# Nanobody substitutions against Immunity protein 32

The target was bacterial Immunity protein 32: MILTVELEKAEHPGVALCFDREGLDLLIAKLETLRNRPDHMHLMTPSWAGDALNEEKEGGERYEIVKSLRLVRVP

The starting nanobody, numbered sequentially along its chain, was: QLQLVESGGGLVQAGGSLRLSCTASGSVYIQGWFRQGPGKEREFVAYITVAFGDTYYADSVKGRFTISRDNAKNTLYLQMNSLKSEDTAVYYCAAIKSPVDTSDVWGKGTRVTVSS

Folding the sequences together gives this model.
């Protein structure tokens, strides 16, 4: 399963959210828990006891793993 | 450079309590505690998010430890109750500086020894 948040090492960095089919299904399941009311959650890598984000990057040398992703469903 | 300074470690009897502190020199996004016992790998203890105050605990400490922050003092706390000998470790403060940070910042650690 692949689900990563990666930061491009640049003056104006881009952010990539990378997933395979299984990672996509996990992300959809997480988002679905936010559907019915305003709320938020943090997805973390295993080094911060997370079970959702991976620490193996998919990008090349210009990318680095970001350790957390905050999802916010606004009103 | 962000610096994290732990304090509050010491010797305490089993069943006792201790409160650890960690003051950050700058802004933090997520802050937490990790520990390394004798002959063991470093393990996660707890974290707190700064903006929302959400907390998460390792199963081994749930119900006994409480993580909190004083945002005005930029200080993280760990209240440790009902201490056991297995809680003996060097406790490290750690932080994620910003939402897009790719590296962690670590303190030097504070030693906690729980005697029987």
């Amino acid at each position: 399963m692949i689900l990563t948040v990666e930061l491009e090492k640049a003056e104006h960095p881009g952010v990539a959210l990378c997933f395979d089919r299984e990672g996509l299904d996990l992300l959809i399941a997480k988002l679905e828990t936010l559907r019915n009311r305003p709320d938020h959650m943090h997805l973390m890598t295993p080094s911060w006891a997370g079970d959702a984000l991976n620490e193996e990057k998919e990008g090349g040398e210009r990318y680095e793993i970001v350790k957390s992703l905050r999802l916010v469903r606004v009103p | 450079q962000l610096q994290l300074v732990e304090s509050g470690g010491g010797l305490v009897q089993a069943g006792g309590s201790l409160r650890l502190s960690c003051t950050a020199s700058g802004s933090v996004y997520i802050q937490g505690w990790f520990r390394q016992g004798p002959g063991k790998e470093r393990e996660f203890v707890a974290y707190i998010t700064v903006a929302f105050g959400d907390t998460y605990y390792a199963d081994s400490v749930k119900g006994r430890f409480t993580i909190s922050r004083d945002n005005a003092k930029n200080t993280l706390y760990l209240q440790m109750n009902s201490l056991k000998s297995e809680d003996t470790a060097v406790y490290y403060c750690a932080a994620i500086k910003s939402p897009v940070d790719t590296s962690d910042v670590w303190g030097k650690g504070t030693r906690v020894t729980v005697s029987s």

All structures and binding outcomes here were computed, and no binder was made or assayed.

## Round 1: threonine 49 to aspartate, aspartate 101 to serine

In the starting binder, the first template, Thr49 rested against target His42, and Asp101 grazed target Val66 and Lys67. Predicted binding improved, and the variant became the template. Asp49 hydrogen-bonded to His42 and formed a salt bridge with target Arg70, while Ser101 remained peripheral. The new charge pair or the removal of Asp101 may have helped, but the paired substitutions left the credit unresolved.

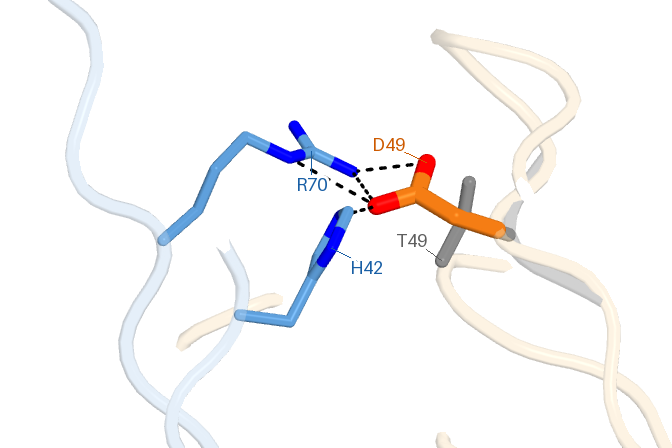
Threonine 49 (gray) to aspartate (orange), with target His42 and Arg70 (blue). Only one of the repeated predictions is pictured each time, with dashes for its possible hydrogen bonds; only those that persist from model to model count as bonds in the text.

## Round 2: aspartate 104 to glycine

Binder Asp104 lay against target Trp48 and Lys67, hydrogen-bonding to the former and pairing its charge with the latter. The glycine variant was a poorer predicted binder and was dropped. Gly104 held no steady contact, and binder Asp54 lost its packing against target His40. Losing the carboxylate's interactions was the likely cost.

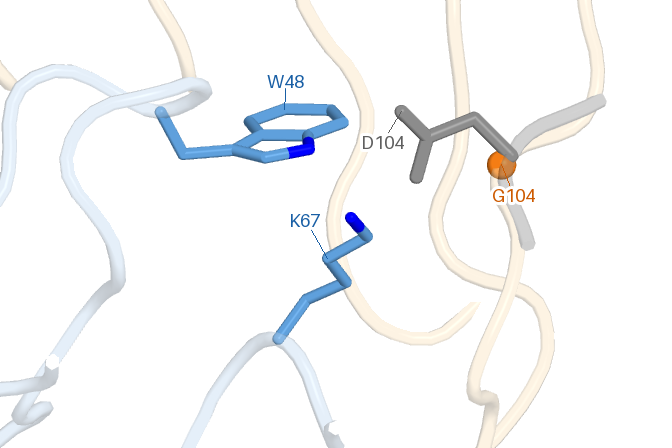
Aspartate 104 to glycine, with target Trp48 and Lys67.

## Round 3: isoleucine 96 to proline

Binder Ile96 leaned on target Trp48. Proline reduced predicted binding, so the template stood. Pro96 still touched Trp48, although binder Asp54 no longer packed against target His40. Proline restricts the backbone and lacks an amide hydrogen, which may have distorted the base of this binding loop.

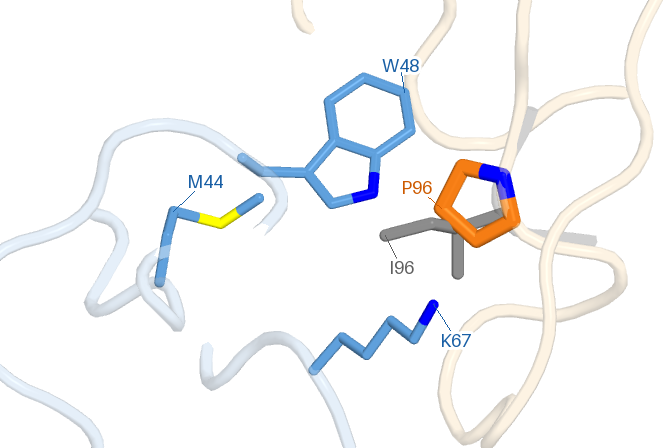
Isoleucine 96 to proline, with target Met44, Trp48 and Lys67.

## Round 4: isoleucine 96 to leucine

Binder Ile96, against target Trp48, was exchanged for its isomer. This gave a better predicted binder and a new template. Leu96 reached both Trp48 and target Lys67. Binder Ser101 gained a backbone-to-backbone hydrogen bond with Lys67, and binder Thr102 met target Val66. Moving the side-chain branch away from the backbone probably let the loop settle closer.

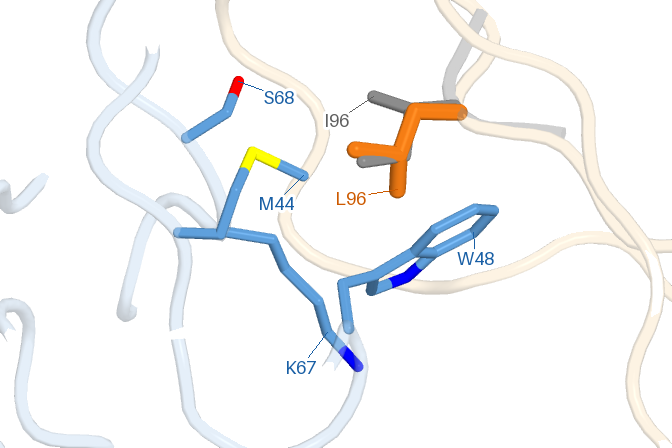
Isoleucine 96 to leucine, with target Met44, Trp48, Lys67 and Ser68.

## Round 5: threonine 102 to aspartate

Binder Thr102 sat among target Leu7, Glu64, Ile65 and Val66, hydrogen-bonded to Glu64. Predicted binding was greatly reduced, and threonine stayed. Asp102 lost that packing and placed a negative charge near Glu64, suggesting repulsion. The backbone hydrogen bond with target Lys67 shifted from binder Ser101 to Pro99.

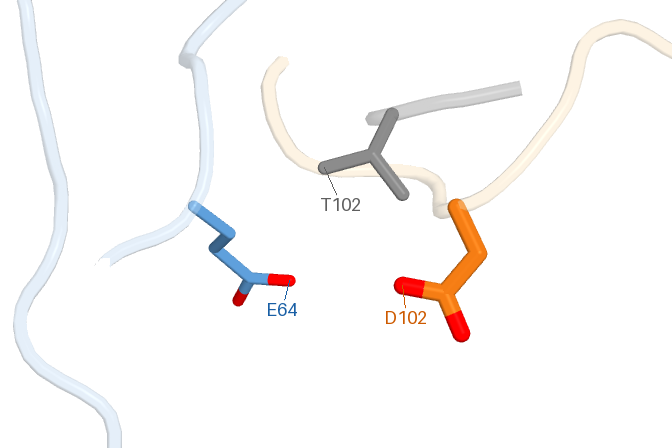
Threonine 102 to aspartate near target Glu64, with the old binder laid onto the new pose.

## Round 6: threonine 102 to glutamate

A longer acid replaced binder Thr102 on the same patch around target Leu7 and Glu64. The variant, a much poorer predicted binder, was set aside. Glu102 reached a salt bridge with target Lys9 but remained near Glu64, and the backbone bond shifted to binder Pro99 again. The new pairing apparently could not offset repulsion and lost packing.

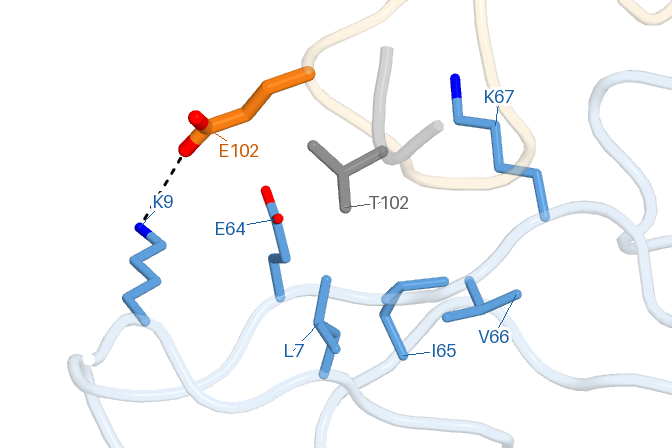
Threonine 102 to glutamate, with target Leu7, Lys9 and Glu64 through Lys67.

## Round 7: tyrosine 47 to tryptophan

Binder Tyr47 contacted target Met44 and Trp48. Tryptophan improved predicted binding and joined the template. It kept both neighbors, reached target His42 and hydrogen-bonded to the Trp48 backbone. Binder Asp54 and Tyr56 also gained contact with target His42 and Ala49, respectively. The larger ring likely covered this surface more fully while positioning a hydrogen-bond donor.

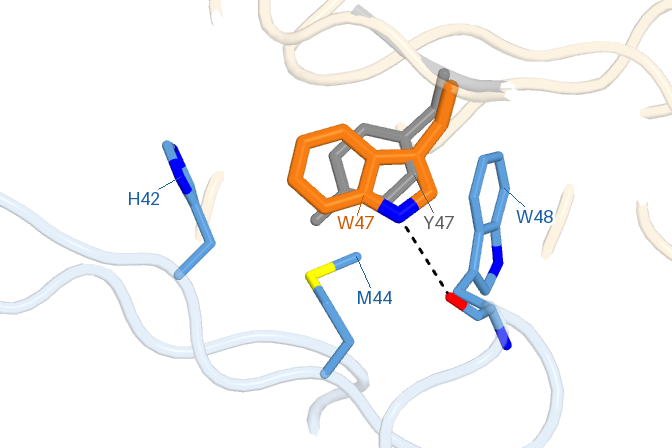
Tyrosine 47 to tryptophan, with target His42, Met44 and Trp48.

## Round 8: aspartate 49 to leucine, serine 103 to threonine

Binder Asp49 touched target His42 and paired with target Arg70, while binder Ser103 brushed target Lys67. Together the substitutions sharply reduced predicted binding, and neither was kept. Leu49 retained His42 without the salt bridge, and Thr103 stayed marginal. Binder Tyr29, Phe52 and Tyr56 lost contact with target Arg70, His40 and Ala49, respectively. A bulky nonpolar group may have disturbed this polar site, though leucine was not tried alone.

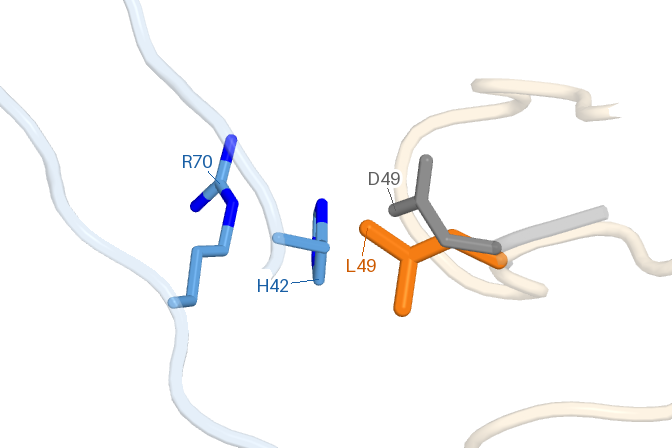
Aspartate 49 to leucine, with target His42 and Arg70.

## Round 9: aspartate 54 to alanine, valine 100 to glutamine

Binder Asp54 lay against target His40 and His42, hydrogen-bonded to His40; binder Val100 skimmed target Leu7, Val15 and Val66. The result was a far poorer predicted binder, leaving the template in place. Both new residues made only faint contact, although binder Tyr29 gained a hydrogen bond to target Ser68. Losing the histidine interactions was a plausible cause, but glutamine could also have contributed.

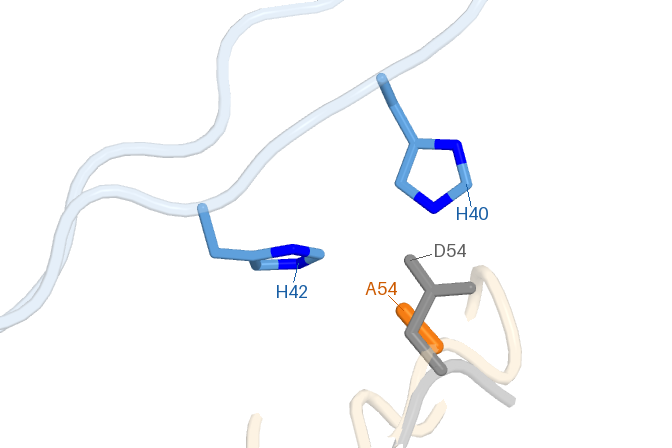
Aspartate 54 to alanine, with target His40 and His42.

## Round 10: phenylalanine 52 to asparagine

Binder Phe52 rested on target His40 and Arg70. Predicted binding was reduced, so phenylalanine remained. Asn52 scarcely reached either residue, and binder Tyr29 lost its packing against Arg70. The small amide probably could not replace a broad ring against these flat side-chain groups.

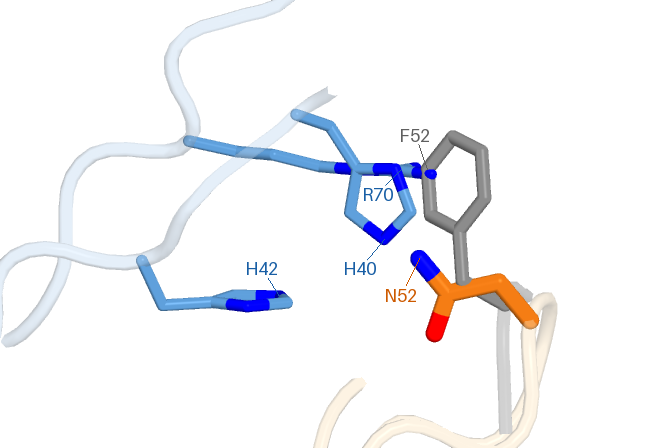
Phenylalanine 52 to asparagine, with target His40, His42 and Arg70.

## Round 11: leucine 96 to tryptophan, threonine 102 to tyrosine

Binder Leu96 touched target Trp48 and Lys67, and binder Thr102 met target Leu7 and Glu64 through Val66. Predicted binding was greatly reduced, and the pair was discarded. The variant could not be placed reliably, so no contacts explained the result. Crowding by either large ring was one possibility.

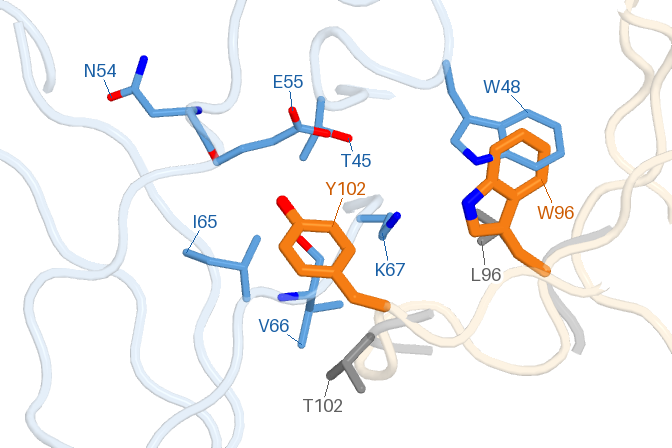
Leucine 96 to tryptophan and threonine 102 to tyrosine, laid onto the earlier pose near target Trp48 and Ile65 through Lys67.

## Round 12: tyrosine 29 to isoleucine, aspartate 104 to valine

Binder Tyr29 lay against target Arg70, while binder Asp104 bonded to target Trp48 and Lys67. This variant was a much poorer predicted binder and was not retained. Ile29 only grazed Arg70, and Val104 kept its neighbors without the hydrogen bond or salt bridge. Together with round 2, this suggested that those polar bonds mattered, although losing Tyr29 may have added to the cost.

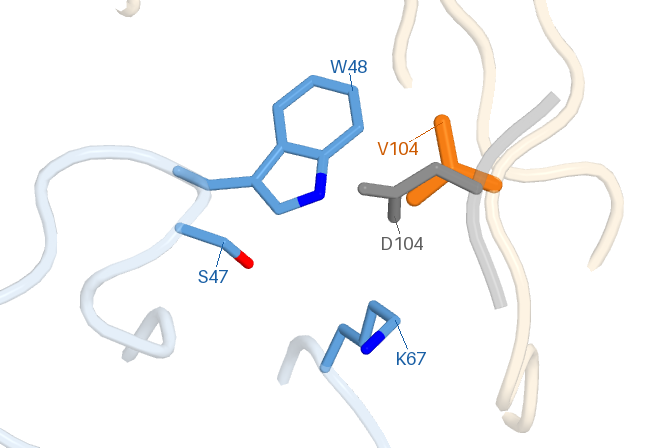
Aspartate 104 to valine, with target Ser47, Trp48 and Lys67.

## Round 13: aspartate 49 to threonine

Binder Asp49, touching target His42 and paired with target Arg70, reverted to the starting residue. Predicted binding was essentially unchanged, and the template kept aspartate. Thr49 touched His42 without a salt bridge. That bridge therefore seemed dispensable here, hinting that Ser101 contributed in round 1 and that lost charge alone did not explain round 8.

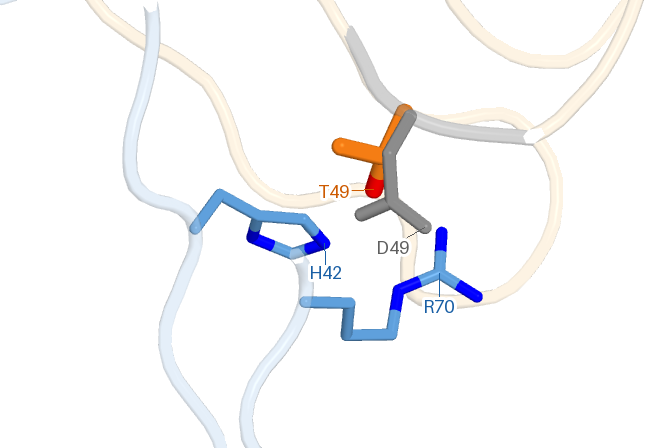
Aspartate 49 to threonine, with target His42 and Arg70.

## Round 14: phenylalanine 52 to tryptophan, leucine 96 to aspartate

Binder Phe52 contacted target His40 and Arg70, and binder Leu96 contacted target Trp48 and Lys67. A far poorer predicted binder resulted, and the template stood. No dependable arrangement of the complex emerged to show why. A charge replacing nonpolar contact beside Trp48 could have been costly, as could the larger ring at 52.

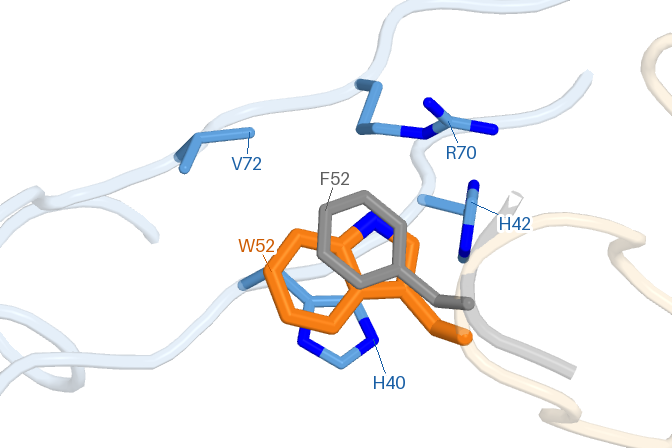
Phenylalanine 52 to tryptophan, with target His40, His42, Arg70 and Val72.

## Round 15: leucine 96 to tyrosine, aspartate 104 to tyrosine

Binder Leu96 and Asp104 both engaged target Trp48 and Lys67. The tyrosines greatly reduced predicted binding and were dropped. The binder's placement was too uncertain to assign contacts. The rings may have overfilled this shared site, and the charge partner for Lys67 was gone.

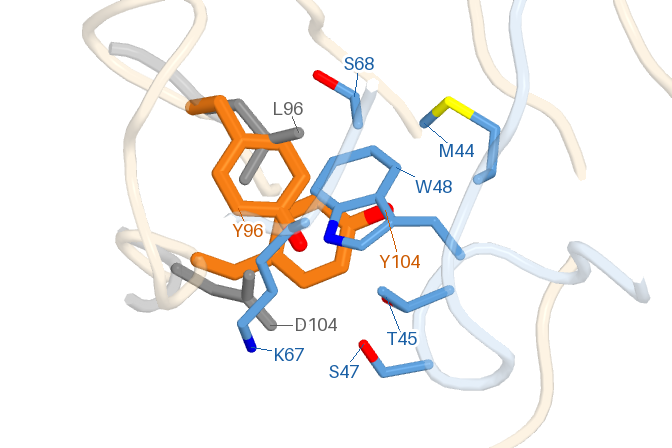
Leucine 96 and aspartate 104 to tyrosine, laid onto the earlier pose near target Met44, Trp48 and Lys67.

## Round 16: threonine 102 to arginine

Binder Thr102 nestled against target Leu7, Glu64, Ile65 and Val66. With arginine, predicted binding was strongly reduced, so threonine stayed. Arg102 touched Leu7 and formed a salt bridge with Glu64, but lost Ile65 and Val66. Since both charges fared badly here, a compact, neutral fit probably mattered more than charge pairing.

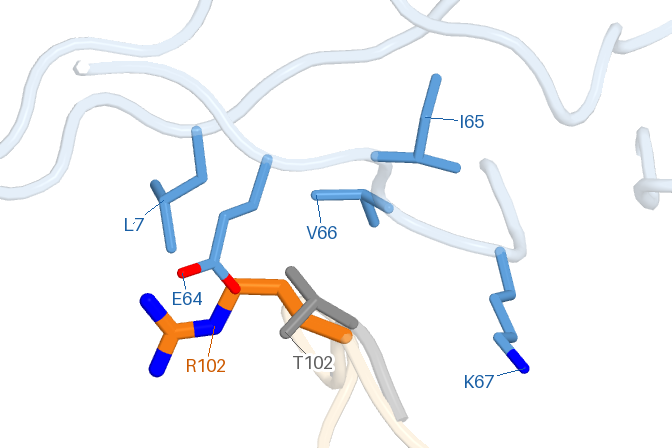
Threonine 102 to arginine, with target Leu7 and Glu64 through Lys67.

## Round 17: proline 99 to isoleucine

Binder Pro99 made only glancing contact with target Val66 and Ser68. Predicted binding stayed about the same, and proline was retained. Ile99 reached target Arg70, while binder Tyr29 packed against and hydrogen-bonded to Ser68. The contacts did not explain why these additions brought no gain.

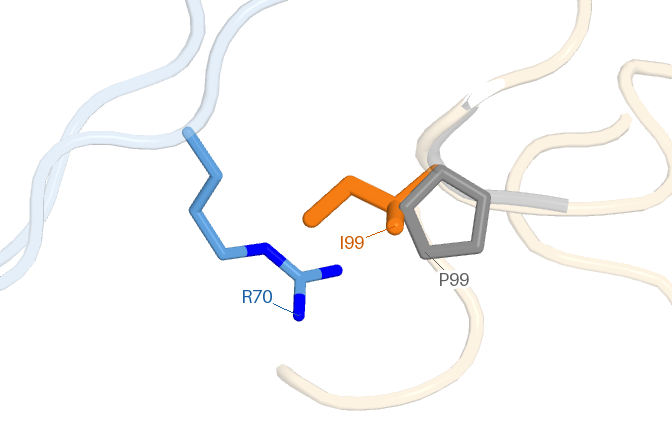
Proline 99 to isoleucine, with target Arg70.

## The final design and what the predictions favored

The best design was the round 7 template, a far better predicted binder than the start, with moderate confidence in its modelled interface. It carried tyrosine 47 to tryptophan, threonine 49 to aspartate, isoleucine 96 to leucine and aspartate 101 to serine.

Its sequence was: QLQLVESGGGLVQAGGSLRLSCTASGSVYIQGWFRQGPGKEREFVAWIDVAFGDTYYADSVKGRFTISRDNAKNTLYLQMNSLKSEDTAVYYCAALKSPVSTSDVWGKGTRVTVSS

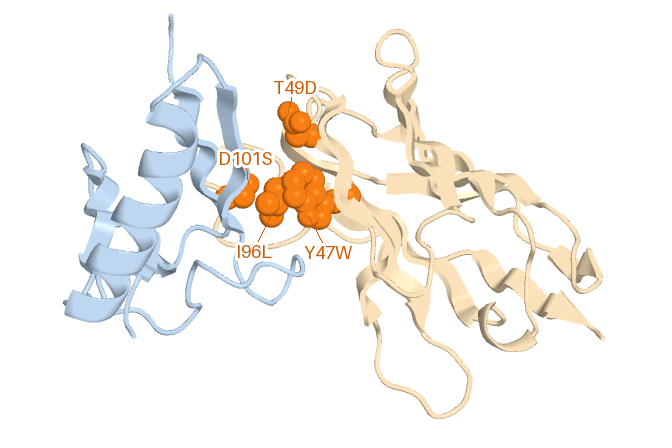
The final complex, with the target pale blue, the binder pale orange and side chains that differ from the start as orange spheres.

The predictions favored surrounding target Trp48 with nonpolar binder residues, notably Trp47 and Leu96 alongside the unvaried Ile30, Phe34 and Ala94, with binder Asp104 bonding to target Trp48 and Lys67. Along target Glu64 through Lys67, they favored compact, neutral Thr102 in the binder and a backbone hydrogen bond from Ser101. Near target His40, His42 and Arg70, they preferred phenylalanine at binder position 52 and accepted aspartate or threonine at 49. Support for keeping binder Tyr29 and Asp54 came only from paired substitutions.

The predictions disfavored charge at binder position 102, proline at 96, a small amide at 52 and loss of the acid at 104. Less certainly, because other substitutions accompanied them, they also argued against leucine at 49 and aromatic or acidic residues at 96.